# Substitutions in a nanobody designed against a DinB family protein

The target is a DinB family protein from a Candidatus Bathyarchaeota archaeon.

Target sequence: MSGKVSLMKRFAEIAFERFDEAMKNISKEEVDWQPMEEANSIRWILTHLSQQWNVGIPRILKGDPEFKPEGWPADYVGRSCSFEKLMDDLKNGKNAVLRGLEELDPAELEAEIPLWGGTRKREYGLLIYLSEIYHHEGQIAYLRGAIRRRRQTDEHFPT

Starting nanobody, numbered sequentially: QVKLEESGGGLVQAGGSLRLSCAASGSISSIANMGWFRQAPGKEREFVADIYWMEGFIYYADSVKGRFTIYRDNYKNTVYLQMNSLKPEDTAVYYCNANGLYDLLHYWGQGTQVTVSS

Folding the sequences together gives this model.
């Protein structure tokens, strides 16, 4: 197997490991908490990532800019769905990404594909979306830290 | 300070057309997506259309598909909504919305009234 494909898979695995740690024991109440009216909650982050994993990355892996899963909603990101459905979507998306990377031929990483209104190497598109996992993991971890600090100092703060 | 400014609303007869625009100004340096919601009197605000900035993905609510077109200006942080074949049920205040990728904030405009007469 190409060293590039193996490295890409390892990068994705580390990203998901960090994401899973940031999400450890997350509750429904944490997901919808907003630090202020103008701030997006963890729900926005999770639906944003879920769309990247279930739609964005598969488009890159397939080289098909029109792909989407059957029944994928037009207004998915930031919309309310049950906590259970959101967790299921994340799980399914993660598994689809990891499976797609396992099946990737090394030559396909350097292939140019239609991407984002132009033409890009598949590896570039994959790196952009995989790097967003690290970015948003940091945001999730910070928000959960804020929730924890508020719970310790404000007895009326929701759990 | 980021500001979203809508324009283009007004009164139009059923079957007519309007074009809304929304310009983002200020320090929004990395837009994730930008789009439109609407709110009719006595109803909850509802999604209309959205465009993802980097990807160019476009999404429409089913109720407007085929009649409305969202697009952006490649040179500025501006999004447009071309509304054709307008119906009385399209009457609402239309709000521009943007989400910042790095600041994790959402932004709303003040709204522009669209009124479609029978």
């Amino acid at each position: 197997m190409s060293g590039k494909v193996s490295l890409m898979k390892r990068f994705a695995e580390i990203a998901f490991e960090r994401f899973d740690e940031a999400m450890k024991n997350i509750s429904k109440e944490e997901v919808d908490w907003q630090p202020m009216e103008e701030a997006n909650s963890i729900r926005w982050i999770l639906t944003h990532l879920s769309q990247q994993w279930n739609v964005g990355i598969p488009r890159i892996l397939k080289g098909d800019p029109e792909f989407k899963p059957e029944g994928w909603p037009a207004d998915y990101v930031g919309r309310s769905c049950s906590f259970e459905k959101l967790m299921d979507d994340l799980k399914n998306g993660k598994n689809a990404v990891l499976r797609g990377l396992e099946e990737l031929d090394p030559a396909e990483l350097e292939a140019e594909i239609p991407l984002w209104g132009g033409t890009r190497k598949r590896e570039y598109g994959l790196l952009i979306y995989l790097s967003e996992i690290y970015h948003h993991e940091g945001q999730i971890a910070y928000l959960r830290g804020a929730i924890r600090r508020r719970r310790q100092t404000d007895e009326h703060f929701p759990t | 300070q980021v500001k979203l400014e809508e324009s283009g609303g007004g009164l139009v007869q059923a079957g007519g057309s309007l074009r809304l625009s929304c310009a983002a100004s200020g320090s929004i340096s990395s837009i994730a997506n930008m789009g439109w919601f609407r709110q009719a009197p006595g109803k909850e605000r509802e999604f209309v259309a959205d465009i993802y900035w980097m990807e160019g993905f476009i999404y429409y609510a089913d109720s407007v598909k085929g009649r409305f077109t969202i697009y952006r200006d490649n040179y500025k942080n501006t999004v447009y909504l071309q509304m054709n074949s307008l119906k009385p049920e399209d009457t609402a205040v239309y709000y521009c919305n943007a989400n910042g990728l790095y600041d994790l904030l959402h932004y709303w405009g003040q709204g522009t009234q669209v009124t479609v007469s029978s």

All structures and binding effects described here are computed predictions, not experimental measurements.

## 1. Leu104→Tyr

Leu104, in the binder's CDR3 loop, packs against target Asn40, Trp44, Ile45 and Gln139 and forms a backbone hydrogen bond with Asn40. Tyrosine here produces much weaker predicted binding. No reliable bound arrangement emerges, possibly because the ring is too bulky for the site. The starting sequence remains the working design.

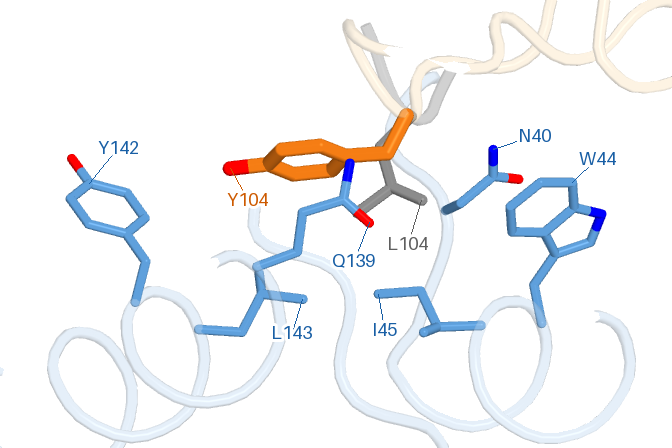
Leu104→Tyr (old side chain gray, new orange) beside target Asn40, Trp44, Ile45 and Gln139 (blue). Each close-up shows one of several predicted models, with close polar atoms joined by dashes; the description keeps to bonds found in a majority of the models.

## 2. Tyr52→Lys and Leu104→Gly

Binder Tyr52, in CDR2, rests on target Val77, while Leu104 lies against target Trp44 and Ile45. Compared with the working design, the pair is predicted to reduce affinity. Lys52 only grazes target His48, Gln51 and Val77, and Gly104 keeps just the backbone bond. Lost packing at either position could be responsible, and neither substitution is kept.

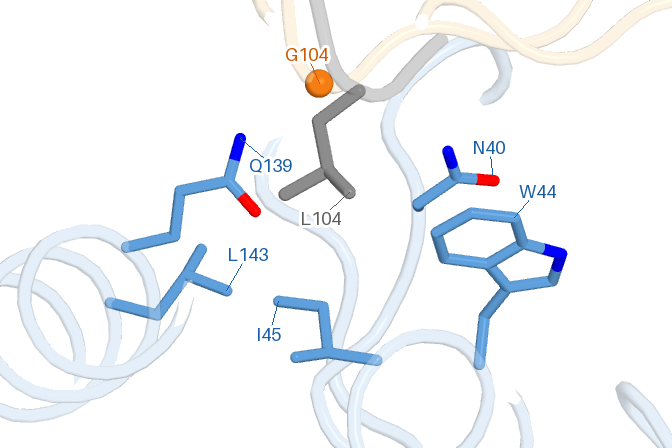
Leu104→Gly with target Asn40, Trp44, Ile45 and Gln139.

## 3. Phe57→Ile

Binder Phe57, in CDR2, packs against target Arg59. Judged against the working design, the isoleucine variant's modelled hold is neither firmer nor looser. Ile57 meets the same arginine, suggesting that this contact needs no aromatic ring. Phe57 stays.

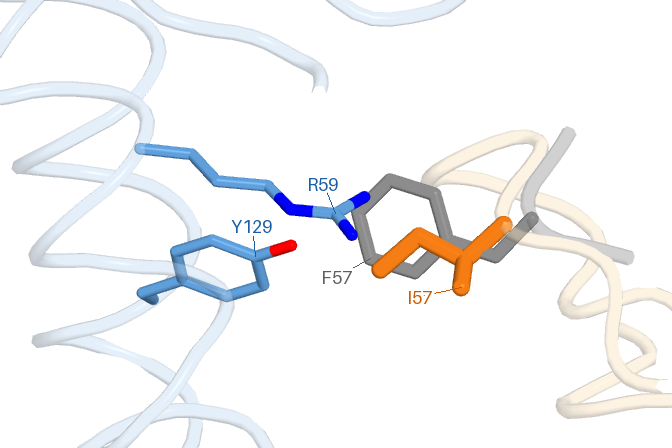
Phe57→Ile with target Arg59 and Tyr129.

## 4. Leu104→Pro

Binder Leu104 supplies both nonpolar packing and a backbone bond to target Asn40. Proline gives a far worse predicted binder, with no dependable placement on the target. It lacks a backbone NH and constrains the chain, so it may disrupt both roles. Leucine is retained.

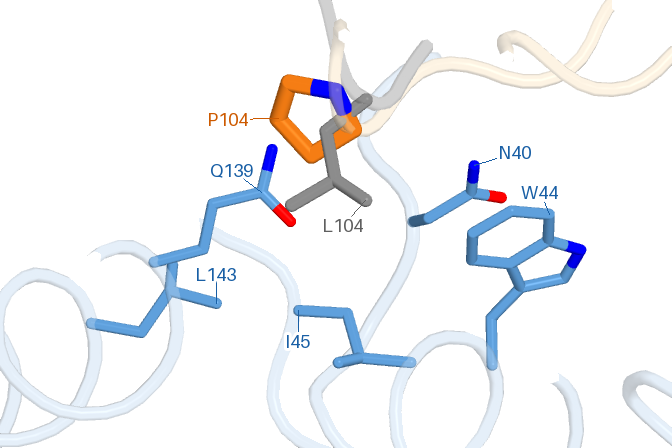
Leu104→Pro with target Asn40, Trp44, Ile45 and Gln139.

## 5. Tyr52→Trp and Leu101→Asn

Binder Tyr52 contacts target Val77, while Leu101 in CDR3 only brushes target His48, Glu132, His135, His136 and Gln139. With both substitutions, predicted binding improves.

Trp52 spreads across target Trp44, His48 and Val77. Asn101 hydrogen-bonds to target His48, Glu132 and His136, and its backbone to His135 and Gln139. Binder Met54 also gains contacts with target Trp116 and Glu132, and binder Glu55 bonds to target His48. A broader ring and an amide suited to a polar cluster could both help, but their contributions cannot be separated. This becomes the working design.

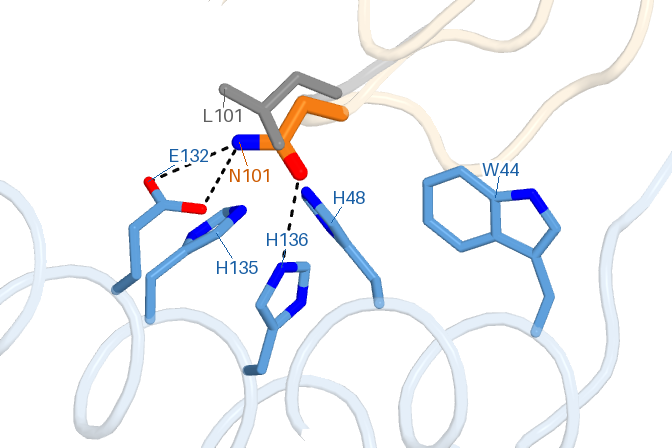
Leu101→Asn with target His48, Glu132, His135 and His136.

## 6. Leu104→Thr

In the working design, binder Leu104 packs against target Trp44, Ile45 and Gln139. Threonine is of interest because it is predicted to impair binding. Thr104 adds a hydrogen bond to target Asn40 and still touches Trp44 and Ile45, but no longer packs on Gln139. The shorter, more polar side chain probably fills the site less well, and it is dropped.

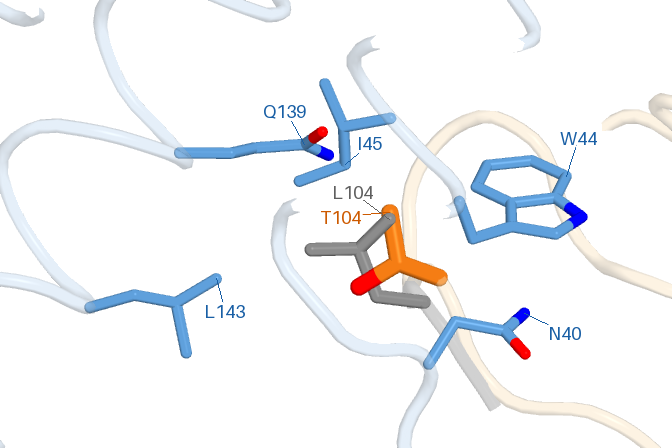
Leu104→Thr with target Asn40, Trp44, Ile45 and Gln139.

## 7. Asp50→Ala and Asn99→His

Binder Asp50, in CDR2, skims target Val77, while Asn99 in CDR3 hydrogen-bonds to target Asn40 and rests on Trp44. Together the substitutions produce weaker computed binding. Ala50 remains peripheral, and His99 touches both of its partners without the hydrogen bond. Binder Trp52 gains a bond to target His48 but stops packing against it and Trp44. These losses may outweigh the new contacts, though neither substitution can be singled out. Both are discarded.

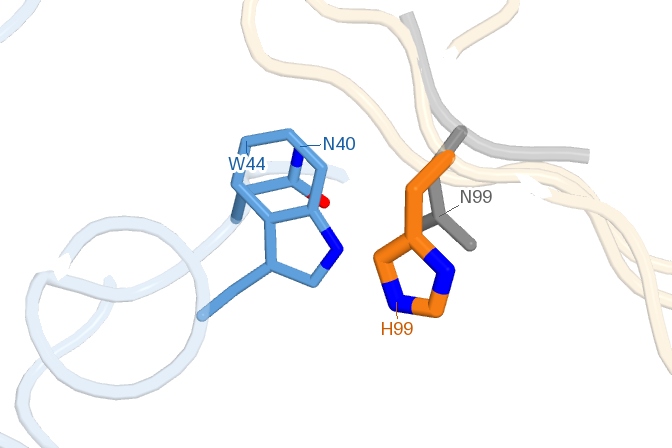
Asn99→His with target Asn40 and Trp44.

## 8. His106→Lys

Binder His106, in CDR3, lies along a target loop, hydrogen-bonding to Asn40 and the backbone of Glu37 and Glu38. Relative to the working design, lysine is predicted to enhance affinity. Lys106 keeps only the backbone pairing with target Glu38 among those bonds, and packs against Glu38, Ala39 and Asn40. Elsewhere, binder Tyr59 gains a bond to target Trp72. The local contacts do not readily explain the gain. Lys106 is carried forward.

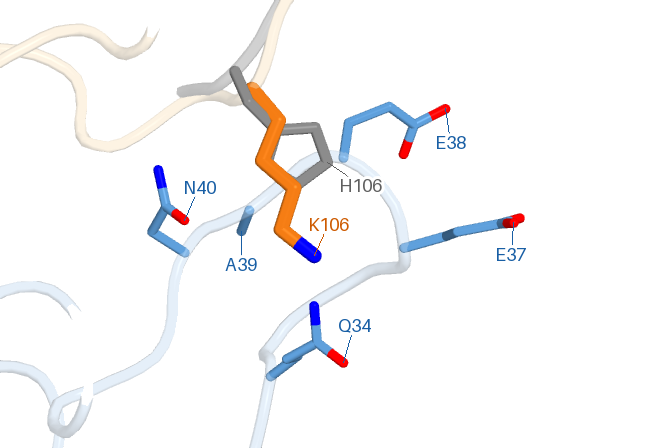
His106→Lys with target Glu37, Glu38, Ala39 and Asn40.

## 9. Gly100→Phe

Binder Gly100, in CDR3, makes only glancing contact with target Trp44. The phenylalanine variant's predicted hold is looser than the working design's. The ring adds no real packing, so the contacts offer little explanation, although the loop may need glycine's flexibility. Gly100 stays.

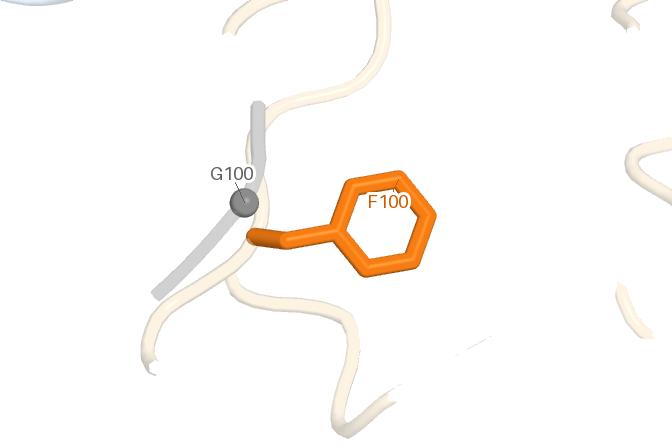
Gly100→Phe, with no target residue near enough to be drawn.

## 10. Leu104→Gly

Binder Leu104, still against target Trp44, Ile45 and Gln139, is now changed to glycine on its own. The result is a worse predicted binder. The backbone bond to target Asn40 survives, but the packing disappears, as does binder Tyr102's bond to target Gln139. Backbone pairing alone appears insufficient, and leucine remains.

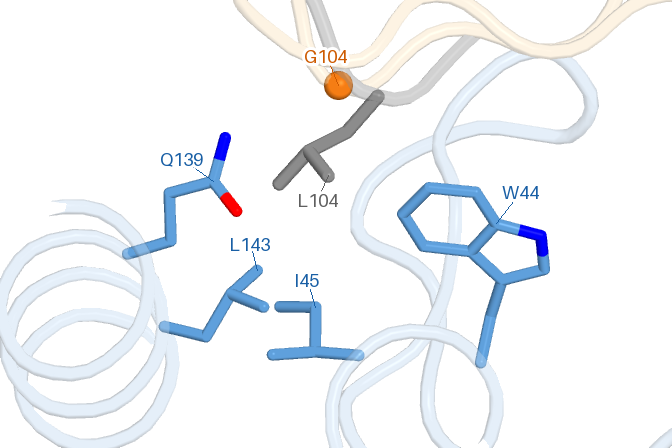
Leu104→Gly with target Trp44, Ile45, Gln139 and Leu143.

## 11. Phe57→Leu

Binder Phe57 now packs against target Gln51, Val55, Gly56 and Arg59. With leucine, modelled binding improves. Leu57 contacts target Gln51, Val55 and Lys68, while the backbones of binder Met54 and Glu55 gain bonds to target Tyr129 and Arg59, respectively. Leucine may let CDR2 settle more closely. Isoleucine was neutral in the starting design, so shape or the intervening substitutions probably matter as well as size. Leu57 joins the working design.

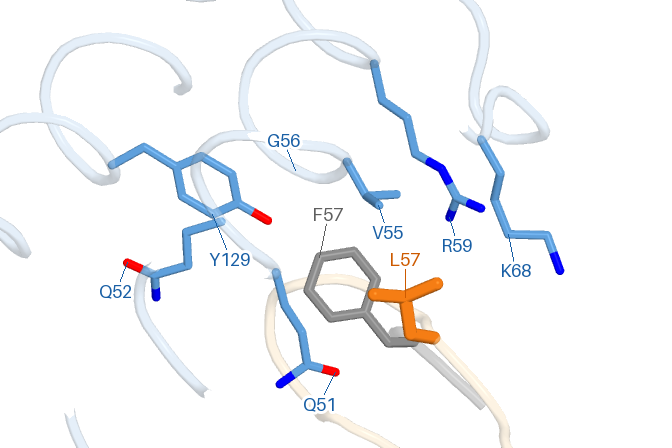
Phe57→Leu with target Gln51, Val55, Arg59 and Lys68.

## 12. Leu105→Ile

Binder Leu105, in CDR3, rests on target Glu38 and Ala39. Isoleucine is informative because it does not move predicted binding. It only grazes target Glu38 and Asn40, suggesting that leucine's packing contributes little. The working design is unchanged.

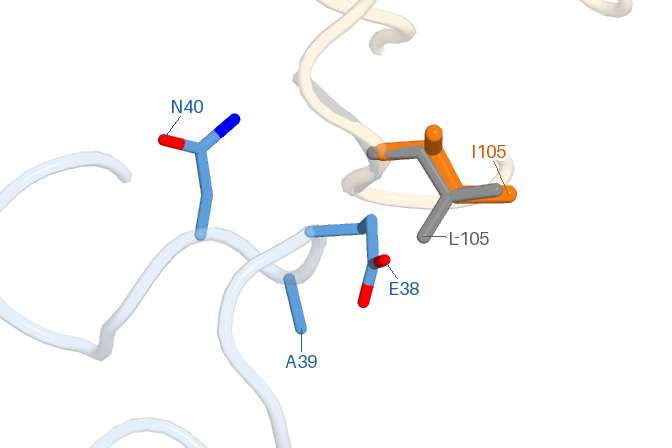
Leu105→Ile with target Glu38, Ala39 and Asn40.

## 13. Leu105→Lys

Lysine puts a positive charge where binder Leu105 meets target Glu38 and Ala39. It produces essentially unaltered computed binding. Lys105 lies against target Glu38 without a salt bridge, and the opposite charges seem to bring no net benefit. It is not adopted.

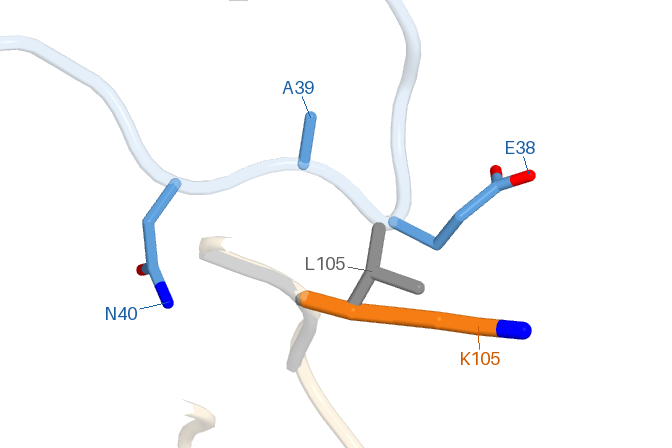
Leu105→Lys with target Glu38, Ala39 and Asn40.

## 14. Leu105→Phe

An aromatic ring replaces binder Leu105 beside target Glu38 and Ala39. Compared with the working design, it is predicted to preserve affinity. Phe105 packs only against target Glu38, so the extra bulk appears to find no use. Binder Glu55 meanwhile exchanges its bonds to target His48 and Gln52 for one to Tyr129. Leu105 stays.

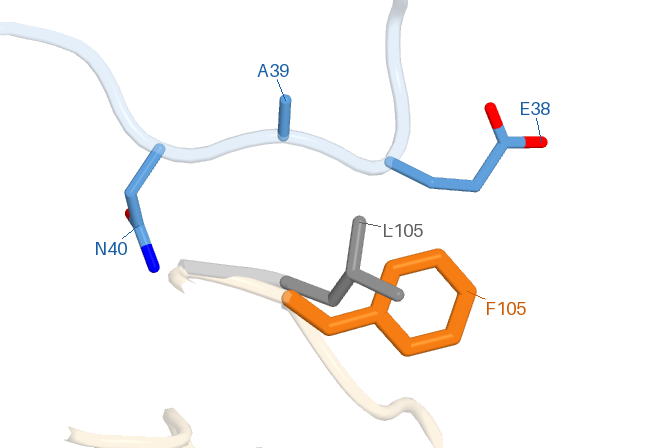
Leu105→Phe with target Glu38, Ala39 and Asn40.

## 15. Lys106→Phe

Binder Lys106 pairs its backbone with target Glu38 and packs along Glu38, Ala39 and Asn40. The phenylalanine variant's expected hold is about as firm as the working design's. Phe106 reproduces all these contacts, which suggests that they matter more than a positive charge. Lysine is kept.

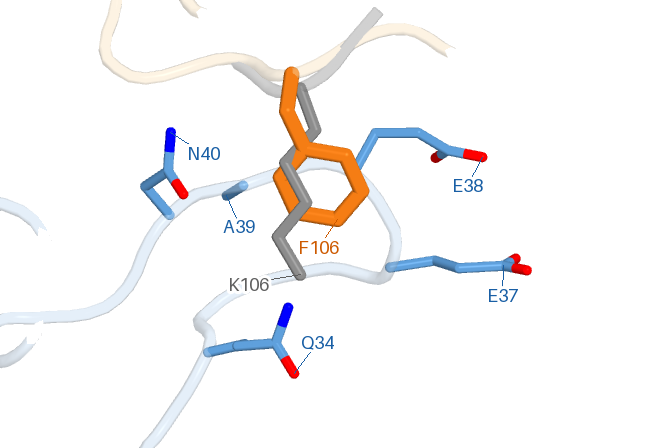
Lys106→Phe with target Glu38, Ala39 and Asn40.

## 16. Asn33→Ala and Lys106→Arg

Binder Asn33, in CDR1, lightly touches target Trp44, while Lys106 runs along target Glu38 to Asn40. The double substitution gives a worse predicted binder. Ala33 has no lasting target contact. Arg106 keeps the backbone pairing and adds a bond to the backbone of target Glu37, but packs only against Asn40. Either change could account for the decline, and neither is retained.

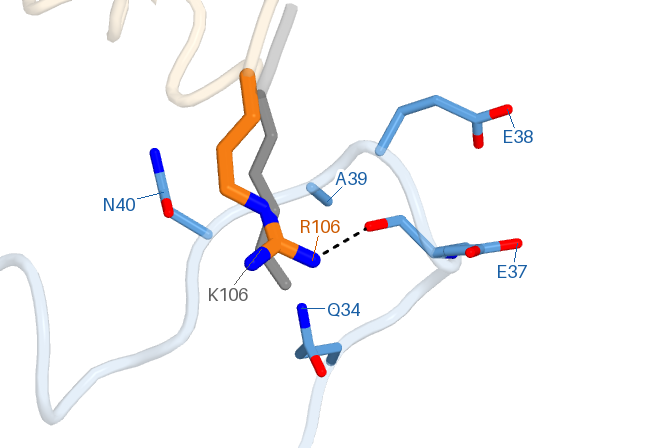
Lys106→Arg with target Glu37, Glu38, Ala39 and Asn40.

## 17. Glu55→Leu

Binder Glu55, in CDR2, hydrogen-bonds to target His48 and Gln52 and packs against Gln52 and Tyr129. With leucine, predicted binding worsens sharply. Leu55 packs against target Gln51, Gln52 and Tyr129 and keeps the backbone bond to Arg59, but its side chain cannot hydrogen-bond. It probably leaves polar target groups covered without a partner. Glu55 stays.

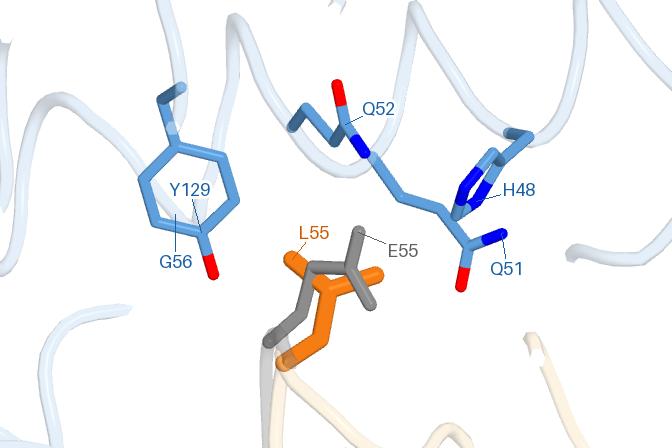
Glu55→Leu with target His48, Gln51, Gln52 and Tyr129.

## 18. Leu105→Ala

Alanine removes most of the side chain that binder Leu105 lays on target Glu38 and Ala39. It is instructive because predicted binding hardly shifts. Ala105 merely brushes target Glu38 and Asn40, and binder Glu55 again switches its bonding to target Tyr129. The side chain at binder position 105 appears largely dispensable. The working design stands.

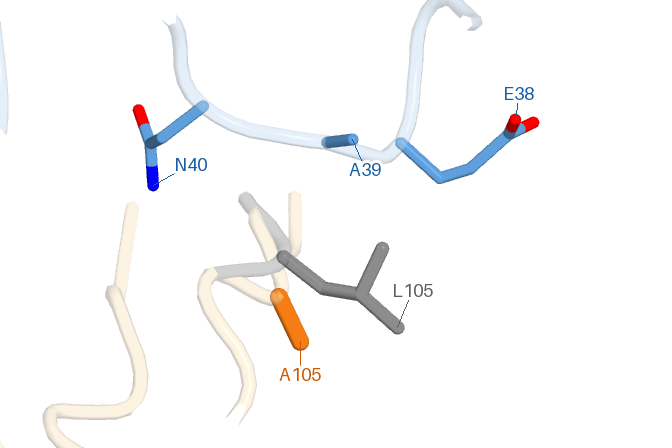
Leu105→Ala with target Glu38, Ala39 and Asn40.

## Final design and target preferences

Design 11 is the best overall, carrying Tyr52→Trp, Phe57→Leu, Leu101→Asn and His106→Lys. It is predicted to bind far better than the starting nanobody, with a confidently modelled interface.

Final sequence: QVKLEESGGGLVQAGGSLRLSCAASGSISSIANMGWFRQAPGKEREFVADIWWMEGLIYYADSVKGRFTIYRDNYKNTVYLQMNSLKPEDTAVYYCNANGNYDLLKYWGQGTQVTVSS

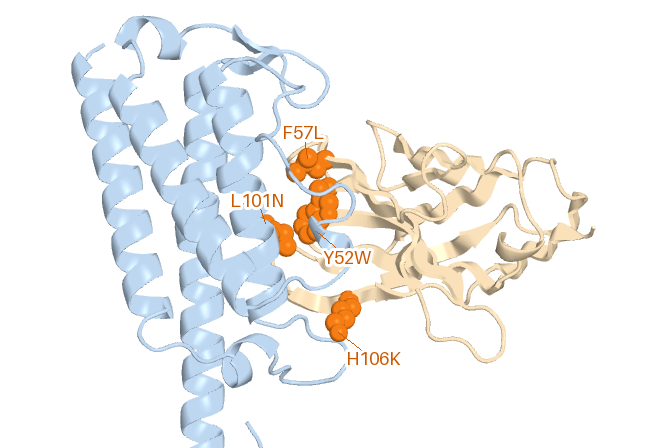
The final complex, with the target pale blue, the binder pale orange and the substituted side chains as orange spheres.

In CDR3, the predictions favor leucine at binder position 104, against target Trp44, Ile45 and Gln139, with backbone bonds from positions 104 and 106 to target Asn40 and Glu38. At 106, lysine and phenylalanine perform similarly, and both pack along that target loop. Position 105 tolerates small, large and positively charged side chains.

In CDR2, they favor leucine at binder position 57, against target Gln51 and Val55, and a hydrogen-bonding side chain such as glutamate at 55, within reach of target His48, Gln52 or Tyr129. They also favor, as a pair, a broad aromatic at binder position 52 over target Trp44, His48 and Val77 and a small amide at 101 among target His48, Glu132 and His136.

The predictions argue most strongly against tyrosine or proline at binder position 104 and leucine at 55. They also disfavor shrinking Leu104 or putting phenylalanine in place of Gly100. Binder Asn33, Asp50 and Asn99 are best left in place, although each was changed only alongside another substitution.